Mutations in a minibinder against an Acetobacteraceae phage tail protein

The target is a phage tail protein from Acetobacteraceae, or possibly one domain of it. The site consists of a strand edge and the largely hydrophobic surface beside it.

Target sequence: MTDNTNQNYILYRTKALMFQSSYSYLEGNTPTVPAAIVAGGVGTVVATQALTGLAGISAPDGFAYALDAAGEYPVGSLYAPSTAYTLAGASVATAGTPLTLTLAPDRDGPGADTVVTLSDGGAGGTFSAPTVTFAGCTNTAQTVTYTPKAAGTVTISATNSGGLANPASLNVTVAAAATP

Starting 94-residue minibinder: GLLSDEELKEINEKEAEKKLKEFGKKVAEDFKKRIKKKYGVDSDKGDKVTMNIKPINDNTMKEIIYVKVAGRNYRIIIIGNQITEEEAERLARQ

A model of the two together, with the target as the first chain:
């Protein structure tokens, strides 16, 4: 049980580590030439650690933690957390016939497991799963099917547990099923 | 956090050291070119660059570059002070 609760976390920069440099010659009277140098850029992974979670743990200023269970982001790599995701599918369907919906986070995936909940606005259709989960630091597209119940216009929408910007609703025009 | 202040400082120092060394190499190469032009030297024979970098306090790195070029010995001192992104932006506008 305890080993199943330990997961890999990355600590990454949310603010760049920057230096102003100046230099002089030993002869003593050399103008200062200020230049800003980015020593560690935003997204740079500085540490990894096996943790059971982040409860009671705060990242230092200028850093954040993300769940990277698959170990995809070693120290020195770049991670850009997702801020949004897409919902795509056909805009035309037939009652009783499943249509495929595709959801994908932007960038490199969210910083934590993020649950997306789908809705058809009470149109009475059936999702193959009412939720999909974006795993932390993973941007793999997920699919789910939606089977409309009745002819008409259905608005499919998504919300999420992680503060990602929700995509525009998908409007689907549903044709009546062929009668026997 | 899970990293001590000392561990975090060491991480910052390693990243800063790497980038300030890269900057110092560019400074040394530019300096060598200027000195060769000044004395009309076309050869790299006998040229040498060595450098030492270390932190001198929590937010300051010192790099000393010893340059032999055109038969002469020079010392370049680079001081790197940590700044915020806001401070860097203000410098870029000056």
């Amino acid at each position: 049980m305890t080993d199943n609760t330990n997961q890999n976390y990355i600590l990454y920069r949310t603010k760049a580590l920057m230096f102003q440099s100046s230099y002089s010659y030993l002869e003593g009277n050399t103008p200062t030439v200020p230049a800003a140098i980015v020593a560690g850029g935003v997204g740079t992974v500085v540490a990894t650690q096996a943790l059971t979670g982040l409860a009671g743990i705060s990242a230092p200023d200028g850093f954040a933690y993300a769940l990277d269970a698959a170990g995809e982001y070693p120290v020195g790599s770049l991670y850009a957390p997702s801020t949004a995701y897409t919902l795509a599918g056909a805009s035309v369907a037939t009652a009783g016939t499943p249509l495929t919906l595709t959801l994908a986070p932007d960038r490199d995936g969210p910083g934590a497991d993020t649950v997306v909940t789908l809705s058809d606005g009470g149109a009475g259709g059936t999702f193959s799963a009412p939720t999909v989960t974006f795993a932390g630091c993973t941007n793999t597209a997920q699919t789910v099917t939606y089977t409309p119940k009745a002819a008409g216009t259905v608005t499919i929408s998504a919300t999420n547990s992680g503060g990602l910007a929700n995509p525009a609703s998908l409007n689907v025009t549903v044709a009546a099923a062929a009668t026997p | 956090g899970l990293l001590s202040d000392e561990e975090l400082k060491e991480i910052n120092e390693k990243e800063a050291e790497k980038k300030l060394k890269e900057f110092g190499k560019k400074v040394a190469e530019d300096f060598k070119k200027r000195i060769k032009k000044k004395y009309g030297v076309d050869s790299d024979k006998g040229d040498k660059v060595t450098m030492n970098i270390k932190p001198i306090n929590d937010n300051t790195m010192k790099e000393i570059i010893y340059v032999k070029v055109a038969g002469r010995n020079y010392r370049i001192i680079i001081i790197g002070n940590q700044i915020t992104e806001e401070e860097a932006e203000r410098l870029a506008r000056q």

All structures and outcomes described here are computed predictions, and none has been measured.

At the start, the binder's third strand and the following loop make backbone hydrogen bonds along target residues Met18 to Leu26. Its first helix lies over target Phe19, Tyr23 and Tyr25. Each design is compared with the parent sequence, meaning the best one found up to that point.

Carrying L2E and F23Y, the binder forms a predicted interaction that matches that of the parent sequence. Binder position 2 leaves target Leu51 to touch Ile57 and hydrogen bond with the Ser58 backbone. The new tyrosine keeps the phenylalanine's contacts with target Ser21, Tyr23 and Ile37, with no evident partner for its hydroxyl. Neither mutation is kept.

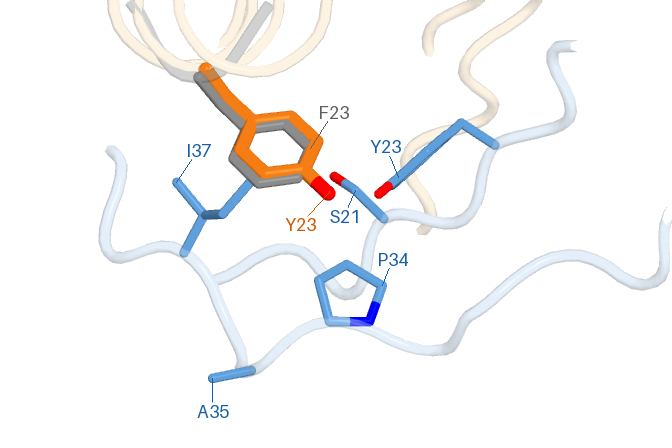
F23Y is shown with the old side chain in gray, the new one in orange and target residues, including Ser21, Tyr23 and Ile37, in blue. The close-ups each come from a single predicted structure, whose polar contacts are dashed; the text goes by what most predictions agree on, which may be fewer bonds.

If we introduce Q82K, predicted binding holds steady. In the binder's third strand, lysine rests against target Leu17 and Phe19 as glutamine does, so a positive charge alone seems to add little. Gln82 stays.

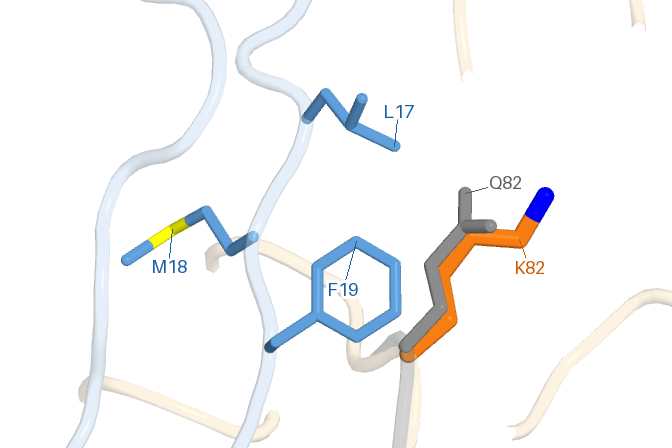
Q82K is shown beside target Leu17, Met18 and Phe19.

Setting E15K with N81F against the parent sequence gives the predicted advantage to the parent. Binder Glu15 forms a salt bridge with target Arg13, whereas lysine only grazes that residue and shares its charge. Binder Phe81 keeps the backbone bond to target Gln20 and adds packing there, while several contacts shift elsewhere. The lost charge pair is a plausible cause, though the mutations are not tested separately.

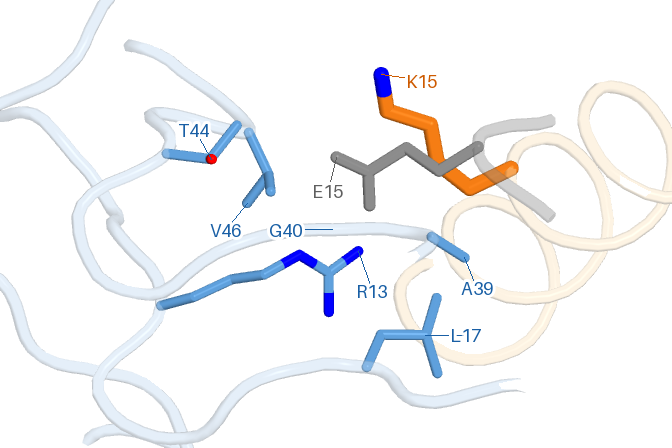
E15K is shown near target Arg13, Leu17 and Ala39.

Predicted affinity after L3Y is unchanged. Leucine in the binder's opening loop touches target Leu11, and tyrosine additionally reaches Ala47 and Tyr65 and hydrogen bonds to Gln49. The extra contacts bring no evident benefit, and Leu3 remains.

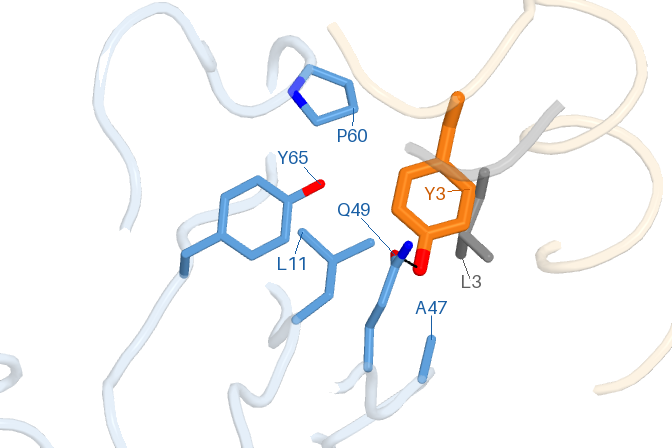
L3Y is shown among target Leu11, Ala47, Gln49 and Tyr65.

With Q82R in place, the binder is predicted to outbind the parent sequence. Arginine meets the same target residues as glutamine, Leu17 and Phe19, so the contacts do not explain the gain. Since lysine gives none, the flat guanidinium group may suit this aromatic and aliphatic patch better than a simple amine. Q82R is carried forward.

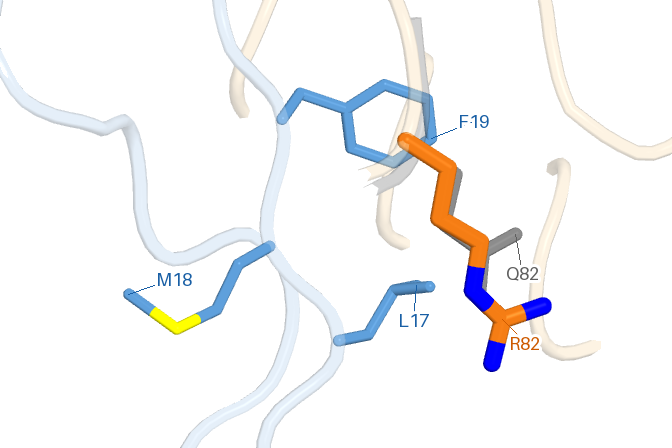
Q82R is shown beside target Leu17, Met18 and Phe19.

Carrying N81H and A88F, the binder forms a weaker modelled interaction than the parent sequence. Binder His81 preserves the backbone bond to target Gln20. In the second helix, phenylalanine extends alanine's contact with target Met18 to Ala36 and Val38, while binder Glu85 loses target Ala16. The ring may crowd the helix, but either mutation could be responsible, and both are dropped.

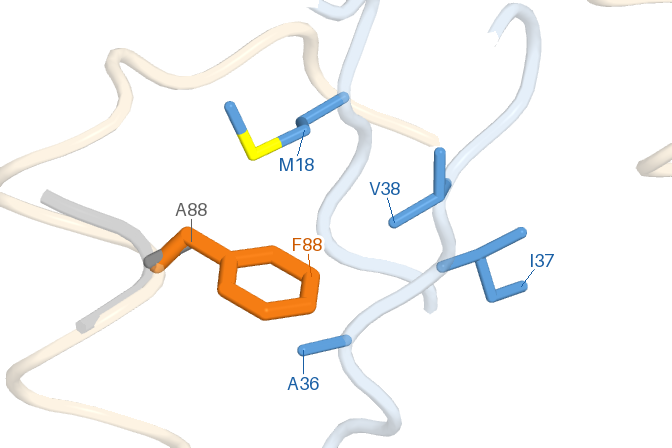
A88F is shown against target Met18, Ala36 and Val38.

If we introduce G1S, binding is expected to stay level. The binder's terminal glycine makes a backbone hydrogen bond to target Gln49, whereas serine only brushes Ile57, Ser58, Pro60 and Tyr65. That bond appears dispensable, and the parent sequence stands.

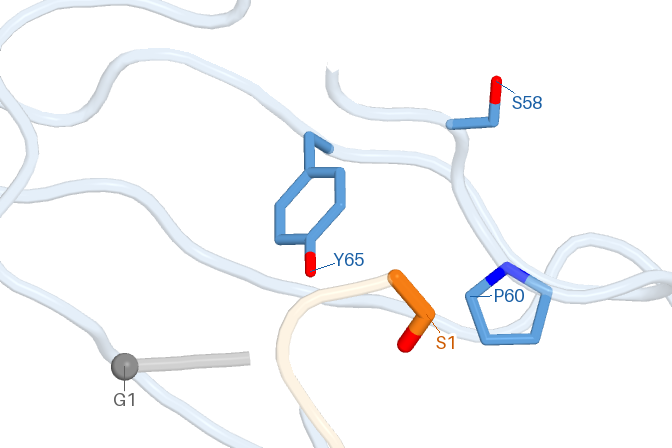
G1S is shown near target Ser58, Pro60 and Tyr65, with the old binder laid onto the new pose.

Comparing N59T plus R82K with the parent sequence, predicted binding favors the parent. Binder loop position 59 only skims target Phe19 with either side chain, and position 82 still meets Leu17 and Phe19. The result fits the earlier preference for arginine, although a cost from threonine cannot be excluded.

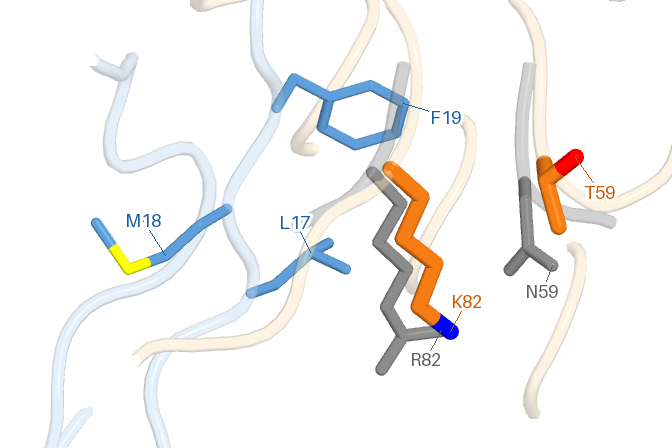
R82K and N59T are shown with target Leu17, Met18 and Phe19.

Computed affinity after I11F and R34I is about the same. In the binder's first helix, phenylalanine adds target Thr44 and Val75 to the existing Val46 contact, and Ile34 reaches target Tyr25 where arginine has no stable partner. The backbone bond from binder Ile77 to target Ser24 disappears. Neither mutation is retained.

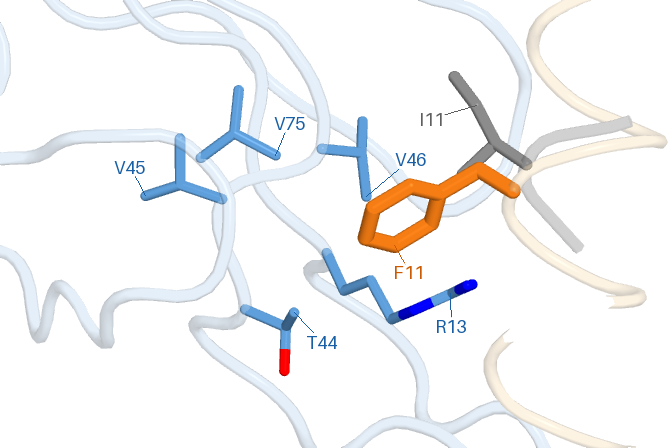
I11F is shown near target Thr44, Val46 and Val75.

With R34Y and G80S in place, the binder is expected to outbind the parent sequence. Unlike arginine, binder Tyr34 lies against target Tyr25 and Leu26 and hydrogen bonds to Asn29. Binder Ser80 turns glycine's glancing contact into packing with target Phe19 and Ser21, plus a hydrogen bond to Ser21. Both combine packing with polar bonding, which may explain the gain, but their shares are unknown.

Elsewhere, binder Leu20 gains target Ile37, binder Tyr74 gains target Leu26, and binder Arg82 approaches the like-charged target Arg13. Binder Phe23 loses target Ser21, and Ile77 loses its bond to target Ser24. Both mutations join the parent sequence.

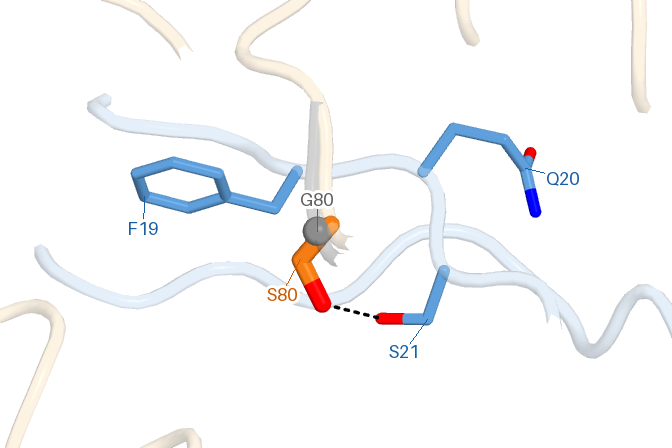
G80S is shown beside target Phe19, Gln20 and Ser21.

Carrying G1S and F31L, the binder forms a predicted interaction as strong as that of the parent sequence. This time serine keeps the backbone bond to target Gln49. Leucine, like phenylalanine, touches target Tyr25, which gains binder Ile76 and loses binder Tyr34, suggesting that this patch can repack. Neither mutation is adopted.

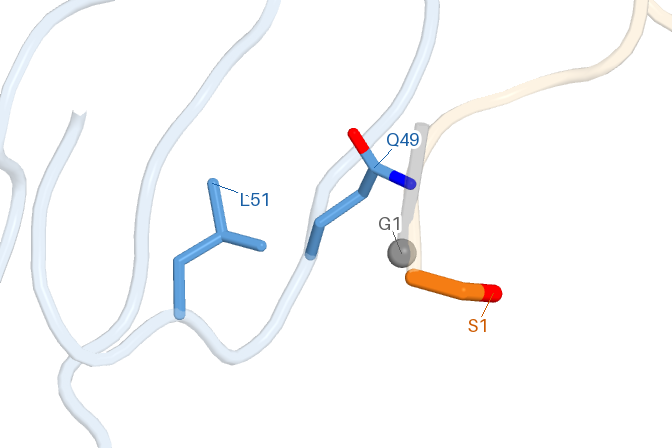
G1S is shown near target Gln49 and Leu51.

If we introduce E85K, modelled binding remains steady. Glutamate in the binder's second helix rests on target Ala16 and Met18, while lysine scarcely reaches Met18. Neither that packing nor the negative charge seems essential. Glu85 stays.

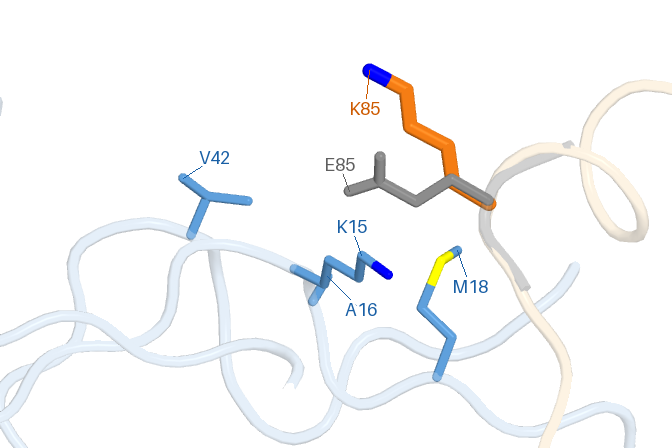
E85K is shown near target Lys15, Ala16 and Met18.

S80H against the parent sequence is a tie in predicted binding. Histidine retains serine's contact with target Phe19 and its hydrogen bond to Ser21, while packing against Ser21 passes to binder Phe23. Binder Glu15 also gains target Ala39 and Gly40. A larger polar side chain apparently fits, but Ser80 remains.

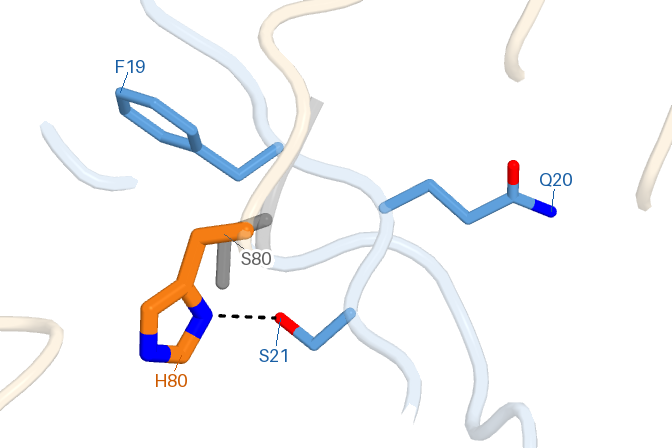
S80H is shown beside target Phe19, Gln20 and Ser21.

Expected affinity after L2D is unchanged. Binder Leu2 lies against target Ile57 in this parent, and aspartate trades that contact for a hydrogen bond to the Ser58 backbone. The opening loop again appears tolerant, and the mutation is set aside.

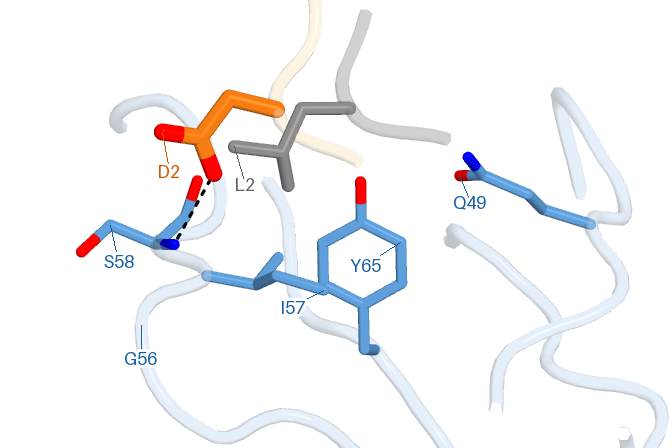
L2D is shown near target Gln49, Ile57 and Ser58.

With K45A and I83V in place, the binder is predicted to match the parent sequence. Binder loop position 45 has no lasting target contact either way. Valine preserves isoleucine's backbone bond to target Met18 and its packing with Met18, Phe19 and Gln20, so the smaller branched side chain seems sufficient. The parent is retained.

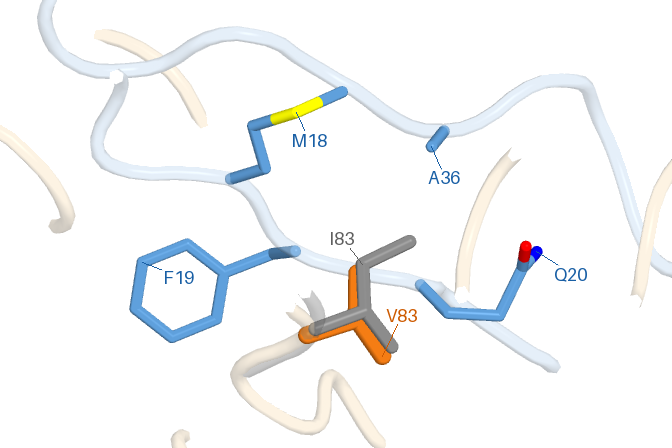
I83V is shown against target Met18, Phe19 and Gln20.

Carrying F31L and E85D, the binder forms a weaker predicted interaction than the parent sequence. Binder Leu31 still touches target Tyr25, which again trades binder Tyr34 for Ile76. Binder position 85 leaves target Ala16 and Met18 for Lys15, placing the aspartate close to target Asp61. Because F31L is tolerated alongside G1S, repulsion between these acids is the likelier cause, though E85D is not tested alone. Both mutations are discarded.

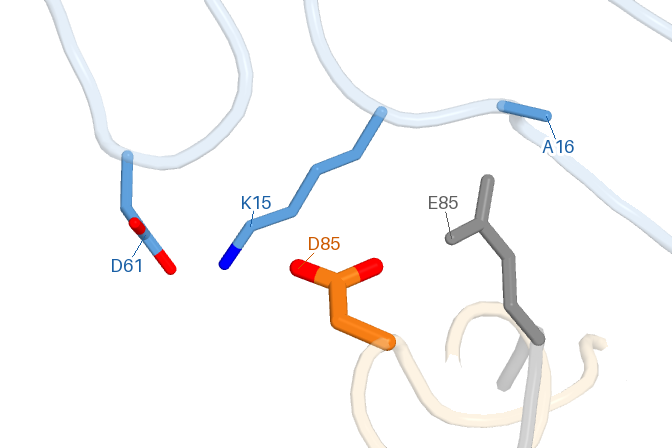
E85D is shown near target Lys15, Ala16 and Asp61, with the old binder laid onto the new pose.

If we introduce E85Q, computed binding stays about the same. Glutamine keeps glutamate's contact with target Met18 but not with Ala16, again suggesting that binder position 85 needs no negative charge. The parent sequence is unchanged.

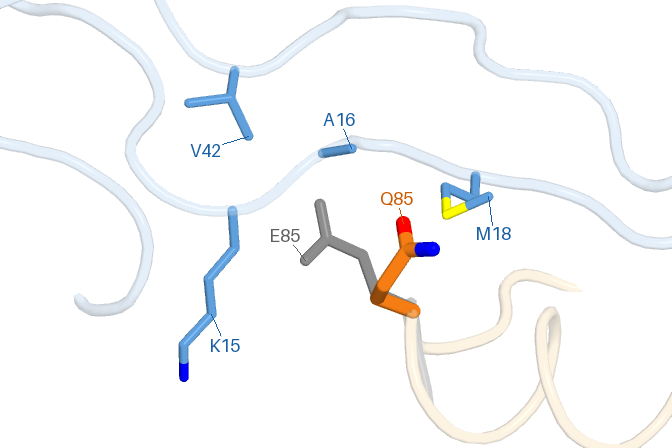
E85Q is shown near target Lys15, Ala16 and Met18.

The best design overall carries R34Y, G80S and Q82R. It is predicted to bind far better than the starting design, and its interface is modelled with confidence.

Final sequence: GLLSDEELKEINEKEAEKKLKEFGKKVAEDFKKYIKKKYGVDSDKGDKVTMNIKPINDNTMKEIIYVKVAGRNYRIIIISNRITEEEAERLARQ

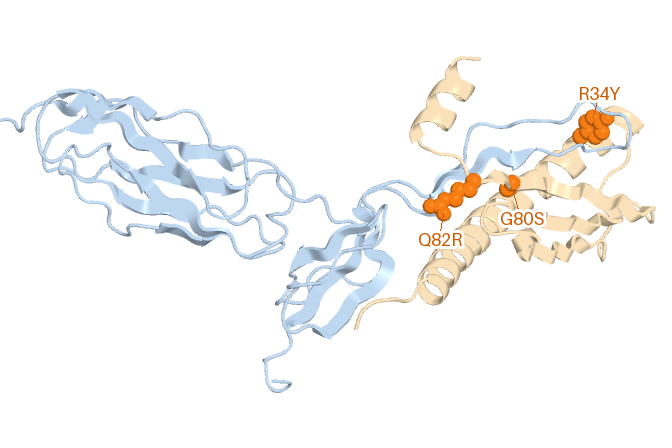
The final complex is shown with the target in pale blue, the binder in pale orange and side chains that differ from the start as orange spheres.

For this target, the predictions favor a binder that pairs with the strand edge and covers the adjacent hydrophobic face. The backbones of binder Ile79, Asn81 and Ile83 bond to target Ser22, Gln20 and Met18, with either isoleucine or valine serving at position 83. Hydrophobic side chains at binder positions 20, 23, 27 and 31 cover target Phe19, Ile37, Tyr23 and Tyr25, while binder Glu15 pairs with target Arg13. The clearest single preference is arginine at binder position 82, against target Leu17 and Phe19. Tyrosine at 34 and serine at 80 are favored together, and histidine can also supply the hydrogen bond from 80.

Changes to the binder's first three residues bring no predicted gain. The predictions argue against lysine at 15 or 82, aspartate at 85, and bulky rings at 81 or 88, with the caution that each of these losses comes from a design carrying two mutations.